# A nanobody against a bacterial DUF1287 domain-containing protein

The nanobody covers a surface of strands and loops on a bacterial DUF1287 domain-containing protein, where aliphatic and aromatic side chains lie among charged and polar ones. All structures and binding outcomes here are computed predictions, not measurements.

Target sequence: MKIKFILFFAFFTYFYSLQAQENKLSFAALELTKNKVTYDPSYFSIPYPKGDVPKGKGVCTDVIIRAYRKLGIDLQQEVHEDMKANFSLYPKIWGLKRTDTNIDHRRVPNLMTFFKRKGTVKKITLNPNNYLPGDIVCWSLEGGLTHIGIVSSKKSPTNNKRYLIVHNIGLGQVLEDCLFNFKIIGHYRYMTNIGIMTK

Starting nanobody: QVQLQESGGGVVGPGGSLRLACAFSGRISGLKTAAWFRQTPGEERDFVAAISTRYGSTSYGDFVEGRFTITRDNAKNTVNLQMNFLKPEDTADYYCAASENFTARENYDYWGQGTQVTVSS

Structure prediction before any mutation:
Amino acid sequence: MKIKFILFFAFFTYFYSLQAQENKLSFAALELTKNKVTYDPSYFSIPYPKGDVPKGKGVCTDVIIRAYRKLGIDLQQEVHEDMKANFSLYPKIWGLKRTDTNIDHRRVPNLMTFFKRKGTVKKITLNPNNYLPGDIVCWSLEGGLTHIGIVSSKKSPTNNKRYLIVHNIGLGQVLEDCLFNFKIIGHYRYMTNIGIMTK
Amino acid sequence: QVQLQESGGGVVGPGGSLRLACAFSGRISGLKTAAWFRQTPGEERDFVAAISTRYGSTSYGDFVEGRFTITRDNAKNTVNLQMNFLKPEDTADYYCAASENFTARENYDYWGQGTQVTVSS
């Protein structure tokens, strides 16, 4: 009886842990909205690995990086290592000949390549049901600029099939109903190794 | 220089609505953010709402609780604050502000003169 109870309790806690992790990125993103962050596109020299830009500063990609950091995933390191090994597969927009641990993970086109290579590419549609909590969405903005955000677990007050987005497009880390406000150019999921990578 | 002029303030009963407007003039092409703040006598200025003039993204103060909506009309060079379900504690001077930087709650470069909103029975 005691051995069966211990095994049952361990199985229940393992199962509960898996379900919690399916929503962990959306919850991490929602926690970020509690922090005051000023949009700052300046170049910063940061430590490697586990480097971050100054507290209270960031751009759109820093929402993604910081949300994954809460899950124990260091995108600075993961993007750097993949980009170093596969430099020719990454965008050449900036004319660089080698990786830069200060900024490579902070550029939307590099994150899109990383998620395409290491995550799951999801369909781009006009159907809000295809965009679920923990999904990563990328948009095209005016003038060829790119943007990125996280689908949260909070539903739109005006449409119960659409989830609100956590992002920073200039006004800090905010929760907003903006999924279809710009042209979607990427849709990804990256949460592949729950037990090993989240530790 | 940038000039901001508020309008639409007035007196309304509890539960009522008002729509504030802020008209921008002058050299406005460099503006990135517009906002509304409010102030009661003897208190610090309180953040109400901000909108990105480039991207239309919005941010709201916690006390708003979904009751106010900030919008921009690019054709009229205006930013509007629709205020619904007004409460007596919403009584204040409301100020329009603008910045040449992306910001939500601080570091605004330009300010209007304000418009009074009074919520009373």
């Amino acid at each position: 009886m005691k051995i069966k109870f211990i095994l049952f309790f361990a199985f229940f806690t393992y199962f509960y842990s898996l379900q919690a992790q399916e929503n962990k990125l959306s919850f991490a993103a929602l926690e970020l909205t509690k922090n005051k962050v000023t949009y700052d596109p300046s170049y910063f020299s940061i430590p490697y690995p586990k480097g971050d830009v100054p507290k209270g500063k960031g751009v759109c990609t820093d929402v993604i990086i910081r949300a994954y950091r809460k899950l124990g995933i260091d995108l600075q390191q993961e993007v750097h290592e993949d980009m170093k090994a596969n430099f020719s597969l990454y965008p050449k927009i900036w004319g660089l000949k080698r990786t830069d641990t200060n900024i490579d993970h902070r550029r939307v086109p590099n994150l899109m390549t990383f998620f395409k290579r290491k995550g799951t590419v999801k369909k781009i549609t006009l159907n809000p049901n295809n965009y679920l909590p923990g999904d990563i969405v990328c948009w095209s903005l005016e003038g060829g600029l790119t943007h990125i955000g996280i689908v949260s677990s909070k539903k739109s007050p005006t449409n119960n099939k659409r989830y609100l987005i956590v992002h920073n497009i200039g006004l800090g880390q905010v929760l907003e109903d903006c999924l279809f406000n710009f042209k979607i150019i990427g849709h990804y999921r990256y949460m592949t190794n729950i037990g090993i990578m989240t530790k | 220089q940038v000039q901001l002029q508020e309008s639409g303030g007035g007196v309304v009963g509890p539960g009522g609505s008002l729509r504030l407007a802020c008209a921008f003039s002058g050299r406005i092409s460099g503006l990135k953010t517009a906002a509304w703040f409010r102030q009661t006598p003897g208190e610090e200025r309180d953040f109400v709402a901000a909108i990105s003039t480039r991207y239309g993204s919005t941010s709201y103060g916690d006390f708003v609780e979904g009751r106010f909506t900030i919008t921009r009309d690019n054709a009229k060079n205006t930013v509007n604050l629709q205020m619904n379900f007004l409460k007596p504690e919403d009584t204040a001077d409301y100020y329009c502000a603008a910045s040449e930087n992306f910001t939500a709650r601080e570091n605004y470069d330009y300010w209007g003169q304000g418009t009074q909103v009074t919520v009373s029975s």

Numbering runs sequentially along each chain, not by an antibody scheme. Each design makes its swaps in the parent sequence, meaning the best design up to that point.

## F102E and E106H

In the binder's CDR3, Phe102 rests against the target's Tyr39 and Gly170, while Glu106 has no steady partner. With F102E and E106H, the binder is predicted to hold the target less avidly, and both swaps are dropped. No reliable pose emerges. A charge may be poorly tolerated where the ring sat, but the two effects cannot be separated.

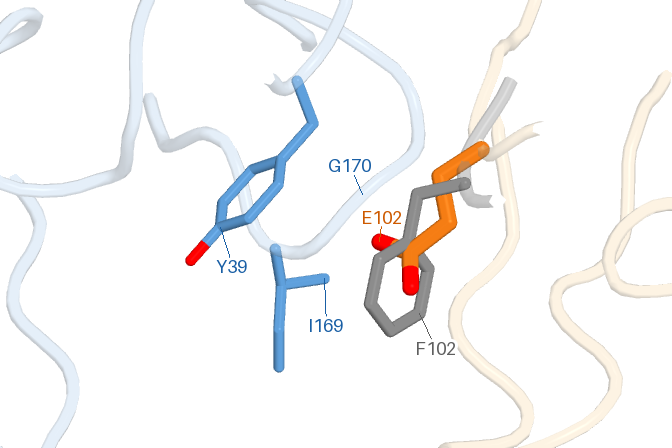
F102E near target Tyr39, Ile169 and Gly170, with the old side chain gray, the new one orange and target residues blue. Each close-up shows one of several predicted models, with close polar atoms joined by dashes; the text goes by what most predictions agree on, which may be fewer bonds.

## Y55L

Tyr55, in the binder's CDR2, lies against target Leu141, Ile169 and Phe182. Of the parent sequence and the Y55L variant, the better predicted binder is the parent, by far. The variant has no dependable placement. Leucine is hydrophobic but probably lacks the reach and flat face to cover this patch.

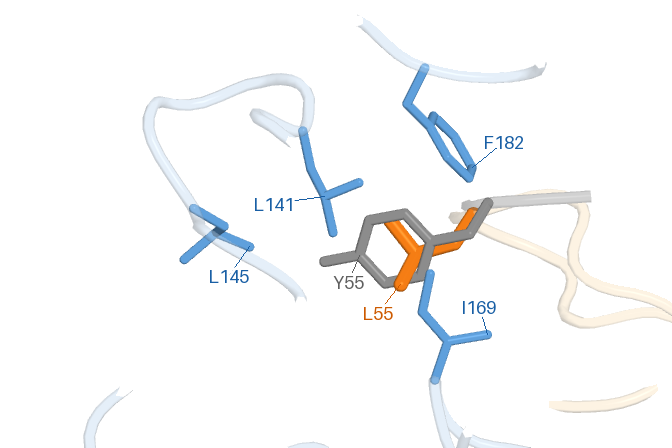
Y55L beside target Leu141, Leu145, Ile169 and Phe182.

## S57A and T103A

Binder Ser57 in CDR2 hydrogen-bonds to target Glu176, and Thr103 in CDR3 grazes target Gly170 and Leu171. Placed in the parent sequence, S57A and T103A seem unfavorable to modelled binding and are not kept. The pose is uncertain. Both swaps remove a hydroxyl, but only the serine's has an evident target partner.

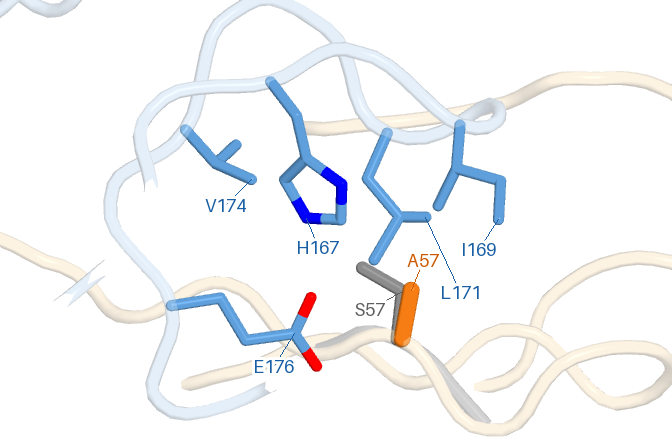
S57A near target His167, Val174 and Glu176.

## T103A

T103A alone trims the binder threonine that brushes target Gly170 and Leu171. Set against the parent sequence, it is predicted to be about equivalent, and the parent stays. Alanine makes the same faint contacts, which points to S57A, and its missing hydrogen bond, as the cost in the previous design.

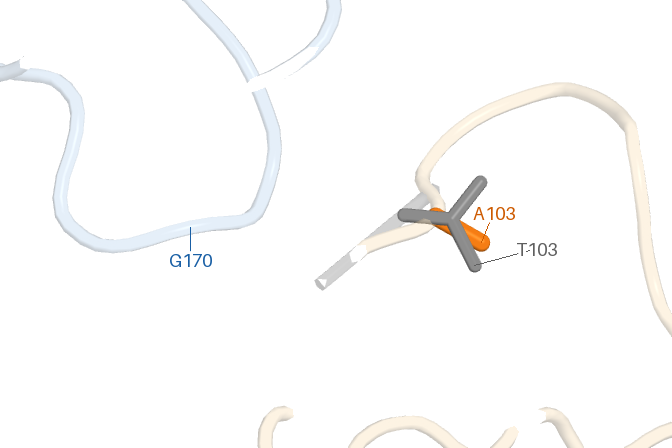
T103A beside target Gly170.

## S57N and T58V

Binder Ser57 and Thr58 both hydrogen-bond to target Glu176, the latter through its backbone. What S57N with T58V does to predicted binding is reduce it sharply, so the parent sequence stands. No trustworthy pose is found. Asparagine may misplace the hydrogen bond, though valine could also disturb this stretch of CDR2.

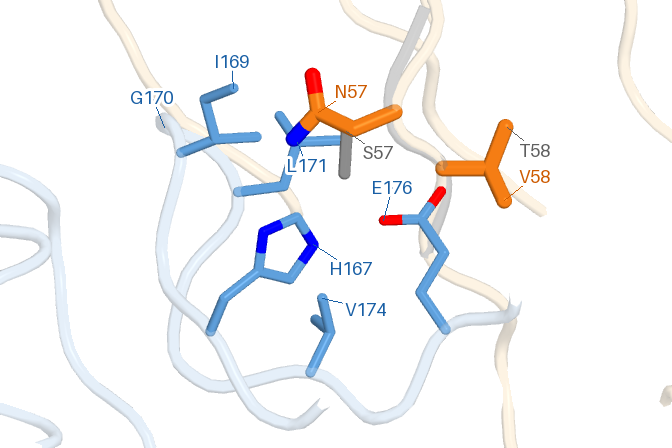
S57N and T58V laid onto the parent's pose, near target His167, Leu171 and Glu176.

## S52R

Ser52 in CDR2 only skims target Leu171. In the S52R variant, computed recognition of the target is far poorer than in the parent sequence, which is retained. The complex has no clear arrangement, but a long, charged arginine plausibly fits badly beside the nonpolar leucine.

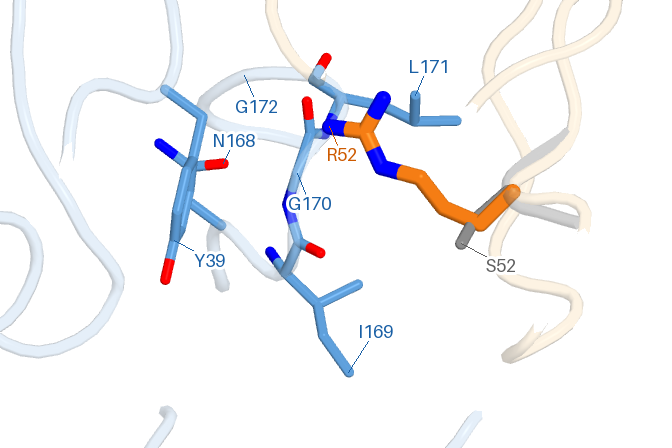
S52R laid onto the parent's pose, near target Tyr39, Ile169, Gly170 and Leu171.

## F102S

F102S removes the binder's ring from target Tyr39 and Gly170. With this swap, the binder is predicted to bind more avidly, and the design becomes the parent sequence. Ser102 keeps both contacts, while binder Thr33, Ser52 and Ser57 now close against target Leu171. The smaller residue probably lets the nanobody settle more snugly around that leucine.

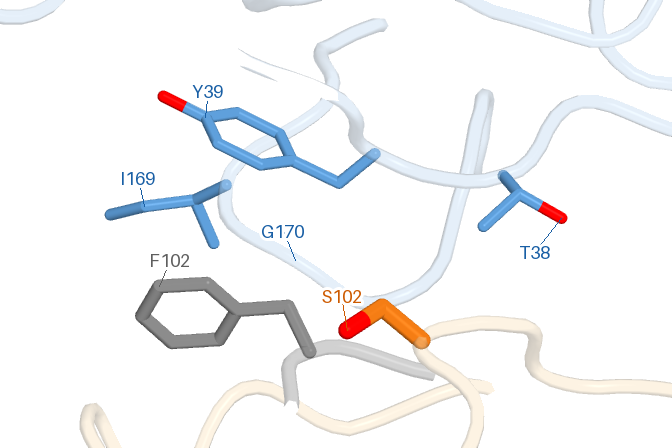
F102S beside target Thr38, Tyr39 and Gly170.

## S102F and T103Y

Binder Ser102 meets target Tyr39 and Gly170, and Thr103 lightly touches target Val37, Thr38, Gly170 and Leu171. Between the parent sequence and the variant with S102F and T103Y, the prediction strongly prefers the parent. The variant cannot be placed with confidence. Restoring phenylalanine presumably undoes the previous gain, and a neighboring ring may add crowding.

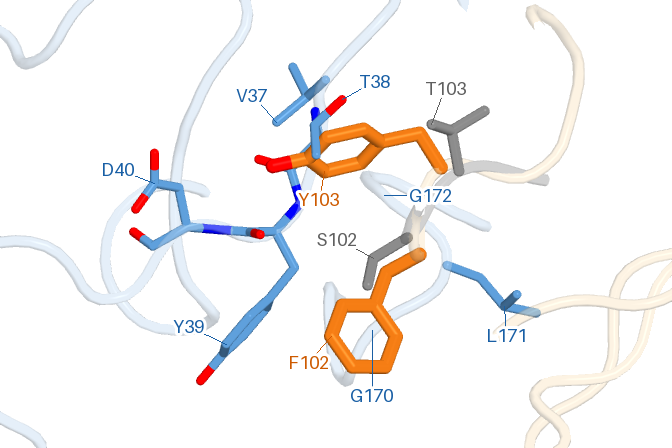
S102F and T103Y laid onto the parent's pose, near target Thr38, Tyr39, Gly170 and Leu171.

## T103F

T103F puts a ring where the binder's threonine skirts target Val37, Thr38, Gly170 and Leu171. In the parent sequence it appears highly unfavorable to predicted binding, and it is discarded. Phe103 merely grazes target Thr38 and Gly170. Binder Ser59 gains contact with target Leu171, but Thr33, Ser52 and Ser57 lose theirs, suggesting that the bulk shifts the whole nanobody.

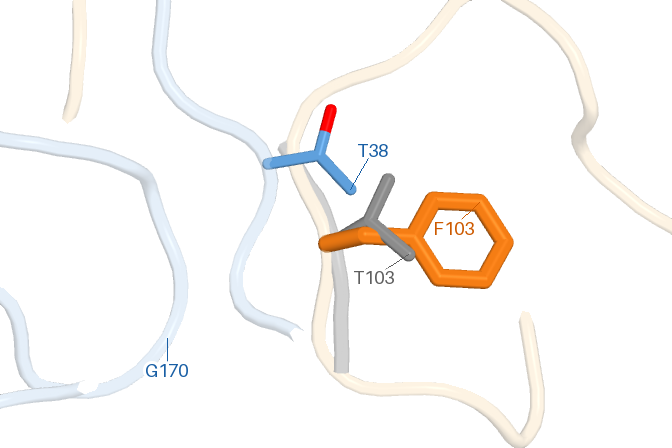
T103F near target Thr38 and Gly170, with the old binder laid onto the new pose.

## S102K and E106D

Binder Ser102 sits against target Tyr39 and Gly170, and in this parent sequence Glu106 forms a salt bridge with target Lys36. Compared with the parent, S102K with E106D is computed to be worse and is not adopted. Asp106 keeps the bridge, whereas Lys102 retains Tyr39 but loses Gly170. That loss may matter, although neither swap is tested alone.

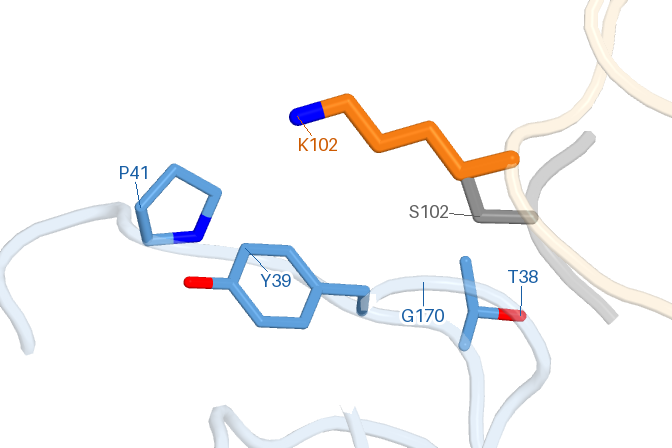
S102K near target Tyr39, Pro41 and Gly170.

## Y55V and S57D

Binder Tyr55 covers target Leu141, Glu142, Ile169 and Phe182, while Ser57 touches target Leu171 and bonds to Glu176. The effect of Y55V with S57D is a large drop in expected binding, leaving the parent sequence in place. No credible pose results. Valine is probably too short for the patch, and aspartate may repel Glu176.

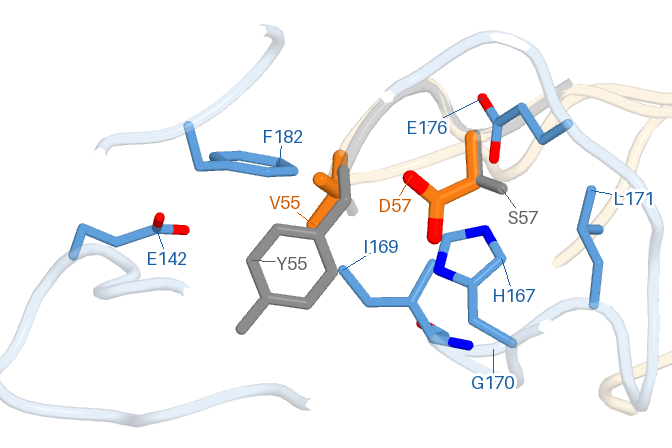
Y55V and S57D laid onto the parent's pose, near target Ile169, Glu176 and Phe182.

## S57G and T58G

S57G and T58G strip the side chains from the binder residues bonded to target Glu176. Modelled recognition in this variant is much poorer than in the parent sequence, and the swaps are rejected. Its placement is unresolved. Beyond losing the serine hydroxyl, adjacent glycines may loosen the backbone that supplies the other bond.

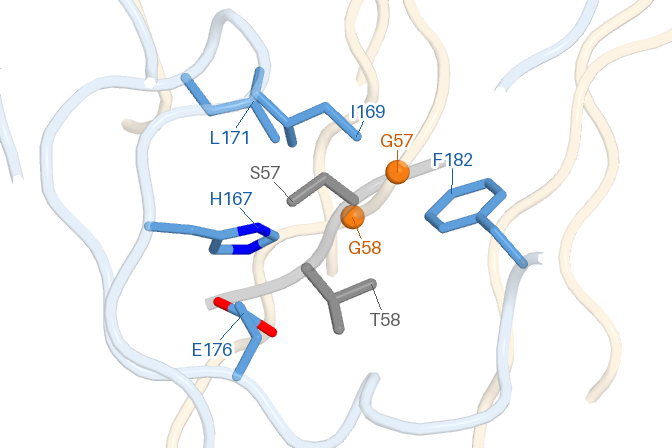
S57G and T58G near target His167, Leu171 and Glu176.

## S52L and Y55F

Binder Ser52 now leans on target Leu171, and Tyr55 on target Leu141, Glu142, Ile169 and Phe182. With S52L and Y55F, the binder is expected to grip the target more tightly, and both swaps enter the parent sequence.

Leu52 spans target Ile169, Gly170 and Leu171, and Phe55 keeps the tyrosine's partners, although binder Ser57 slips off Leu171. Leucine plausibly adds nonpolar contact, and the tyrosine hydroxyl looks dispensable, but neither swap can be credited separately.

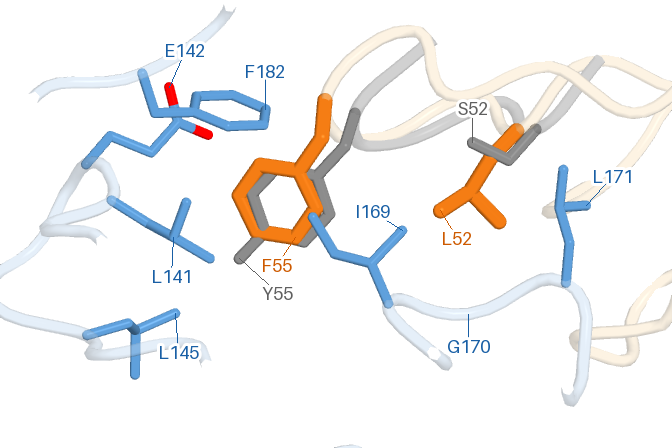
S52L and Y55F against target Leu141, Ile169, Leu171 and Phe182.

## R54G

Arg54 in CDR2 makes only glancing contact with target Glu142 and Leu145. Of the parent sequence and the R54G variant, the parent is by far the better predicted binder. The variant lacks a reliable pose, and such light contacts do not explain the loss. Attraction to Glu142 or the shape of the loop could be involved.

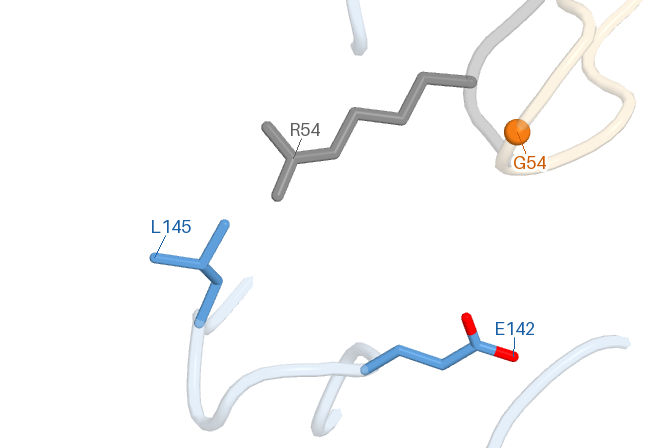
R54G beside target Glu142 and Leu145.

## F55K and S102Y

Binder Phe55 lies across target Leu141, Glu142, Ile169 and Phe182, and Ser102 now rests on target Gly170. Together, F55K and S102Y seem very unfavorable to computed binding, so the parent sequence continues. Lys55 touches Ile169 and hydrogen-bonds to its backbone but leaves the rest of the patch. Tyr102 meets target Tyr39 and Gly170, and binder Ser59 reaches target Leu171. These gains apparently cannot offset the lost ring at 55, the added bulk at 102, or both.

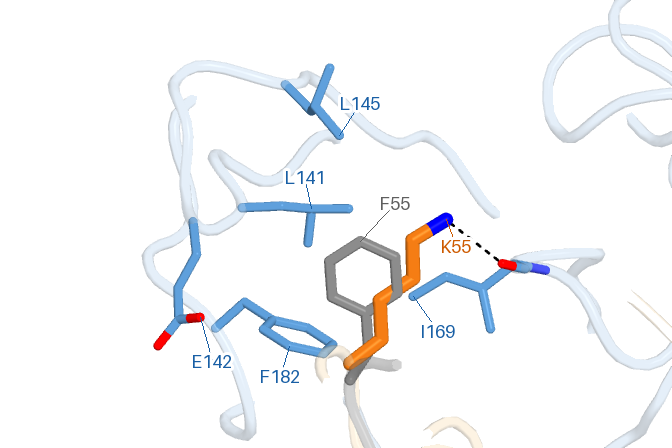
F55K near target Leu141, Glu142, Ile169 and Phe182.

## T58K and A104S

The backbone of binder Thr58 bonds to target Glu176, and Ala104 in CDR3 abuts target Leu171. Against the parent sequence, T58K with A104S is predicted to be better, and both are carried forward. Lys58 keeps the backbone bond and Ser104 stays on Leu171, so the contacts do not explain the gain. Lysine might complement the nearby acidic residue, but either swap could be responsible.

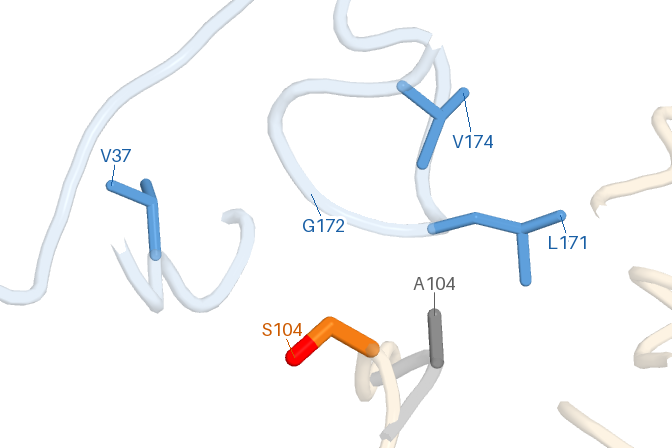
A104S near target Val37, Leu171 and Val174.

## S102W and T103F

Binder Ser102 contacts target Gly170, while Thr103 brushes target Gly170 and Leu171. What S102W with T103F does to modelled binding is weaken it greatly, and the parent sequence is kept. Trp102 lies on target Tyr39 and Pro41, and Phe103 scarcely reaches Tyr39 and Gly170. Packing is lost between binder Ser59 and target Val174, and between binder Glu106 and target Lys36, as though the rings lever the nanobody aside.

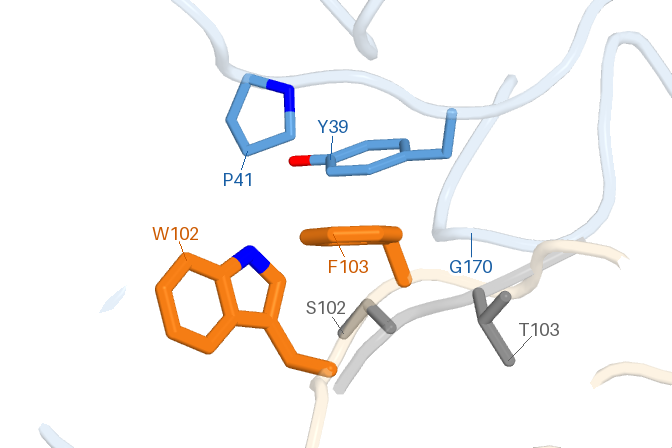
S102W and T103F near target Tyr39, Pro41 and Gly170, with the old binder laid onto the new pose.

## S102W

S102W alone replaces the binder serine next to target Gly170. Predicted recognition is poorer than in the parent sequence, and the swap is dropped. Trp102 touches target Tyr39, Pro41 and Gly170, so wider contact does not ensure a better design. Its bulk probably hinders close approach, and the larger loss in the previous design suggests that T103F adds its own penalty.

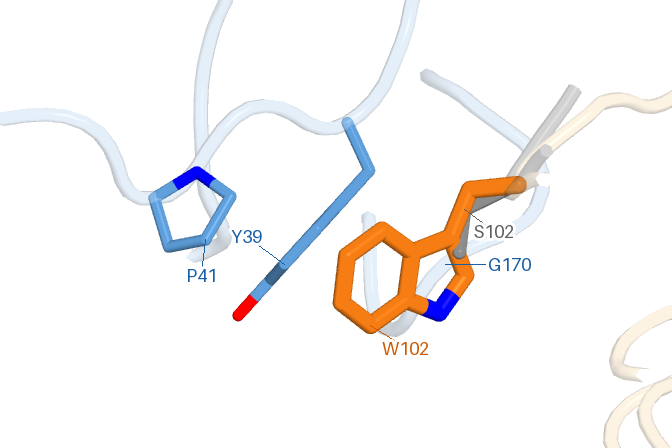
S102W against target Tyr39, Pro41 and Gly170.

## S52L, Y55F, T58K, F102S and A104S together

The best design overall carries these five swaps. It is predicted to bind far better than the starting nanobody, with moderate confidence in the modelled interface.

Final nanobody: QVQLQESGGGVVGPGGSLRLACAFSGRISGLKTAAWFRQTPGEERDFVAAILTRFGSKSYGDFVEGRFTITRDNAKNTVNLQMNFLKPEDTADYYCAASENSTSRENYDYWGQGTQVTVSS

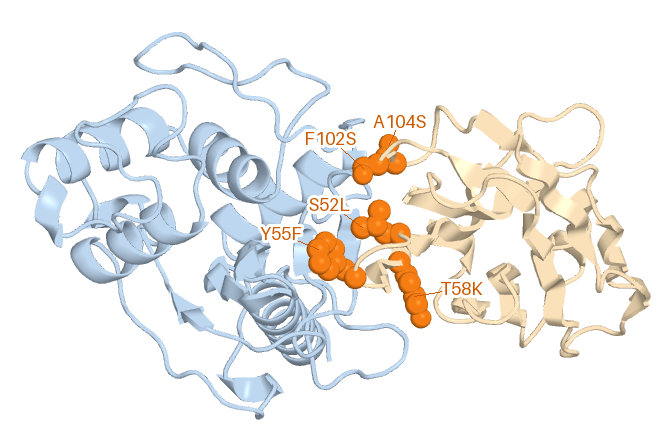
The final complex, with the target pale blue, the binder pale orange and side chains that differ from the start as orange spheres.

## What this target wants from a binder

The predictions favor an interface carried largely by CDR2. An aromatic ring at binder position 55 covers target Leu141, Glu142, Ile169 and Phe182, and leucine at 52, adopted together with Phe55, lies along target Ile169 to Leu171. The binder's Ser57 and the backbone at 58 hold target Glu176, with lysine accepted at 58, while binder Ser59 meets target Val174. Arg54 is worth keeping despite its light contact.

In CDR3, the predictions favor small side chains: serine at 102 against target Gly170, threonine or alanine at 103, and serine or alanine at 104 against target Leu171. An acidic residue at 106 pairs with target Lys36.

They argue against bulk at binder positions 102 and 103, arginine at 52, glycine at 54 and loss of the ring at 55. Every design that replaces Ser57 also fares worse, though always alongside a second swap.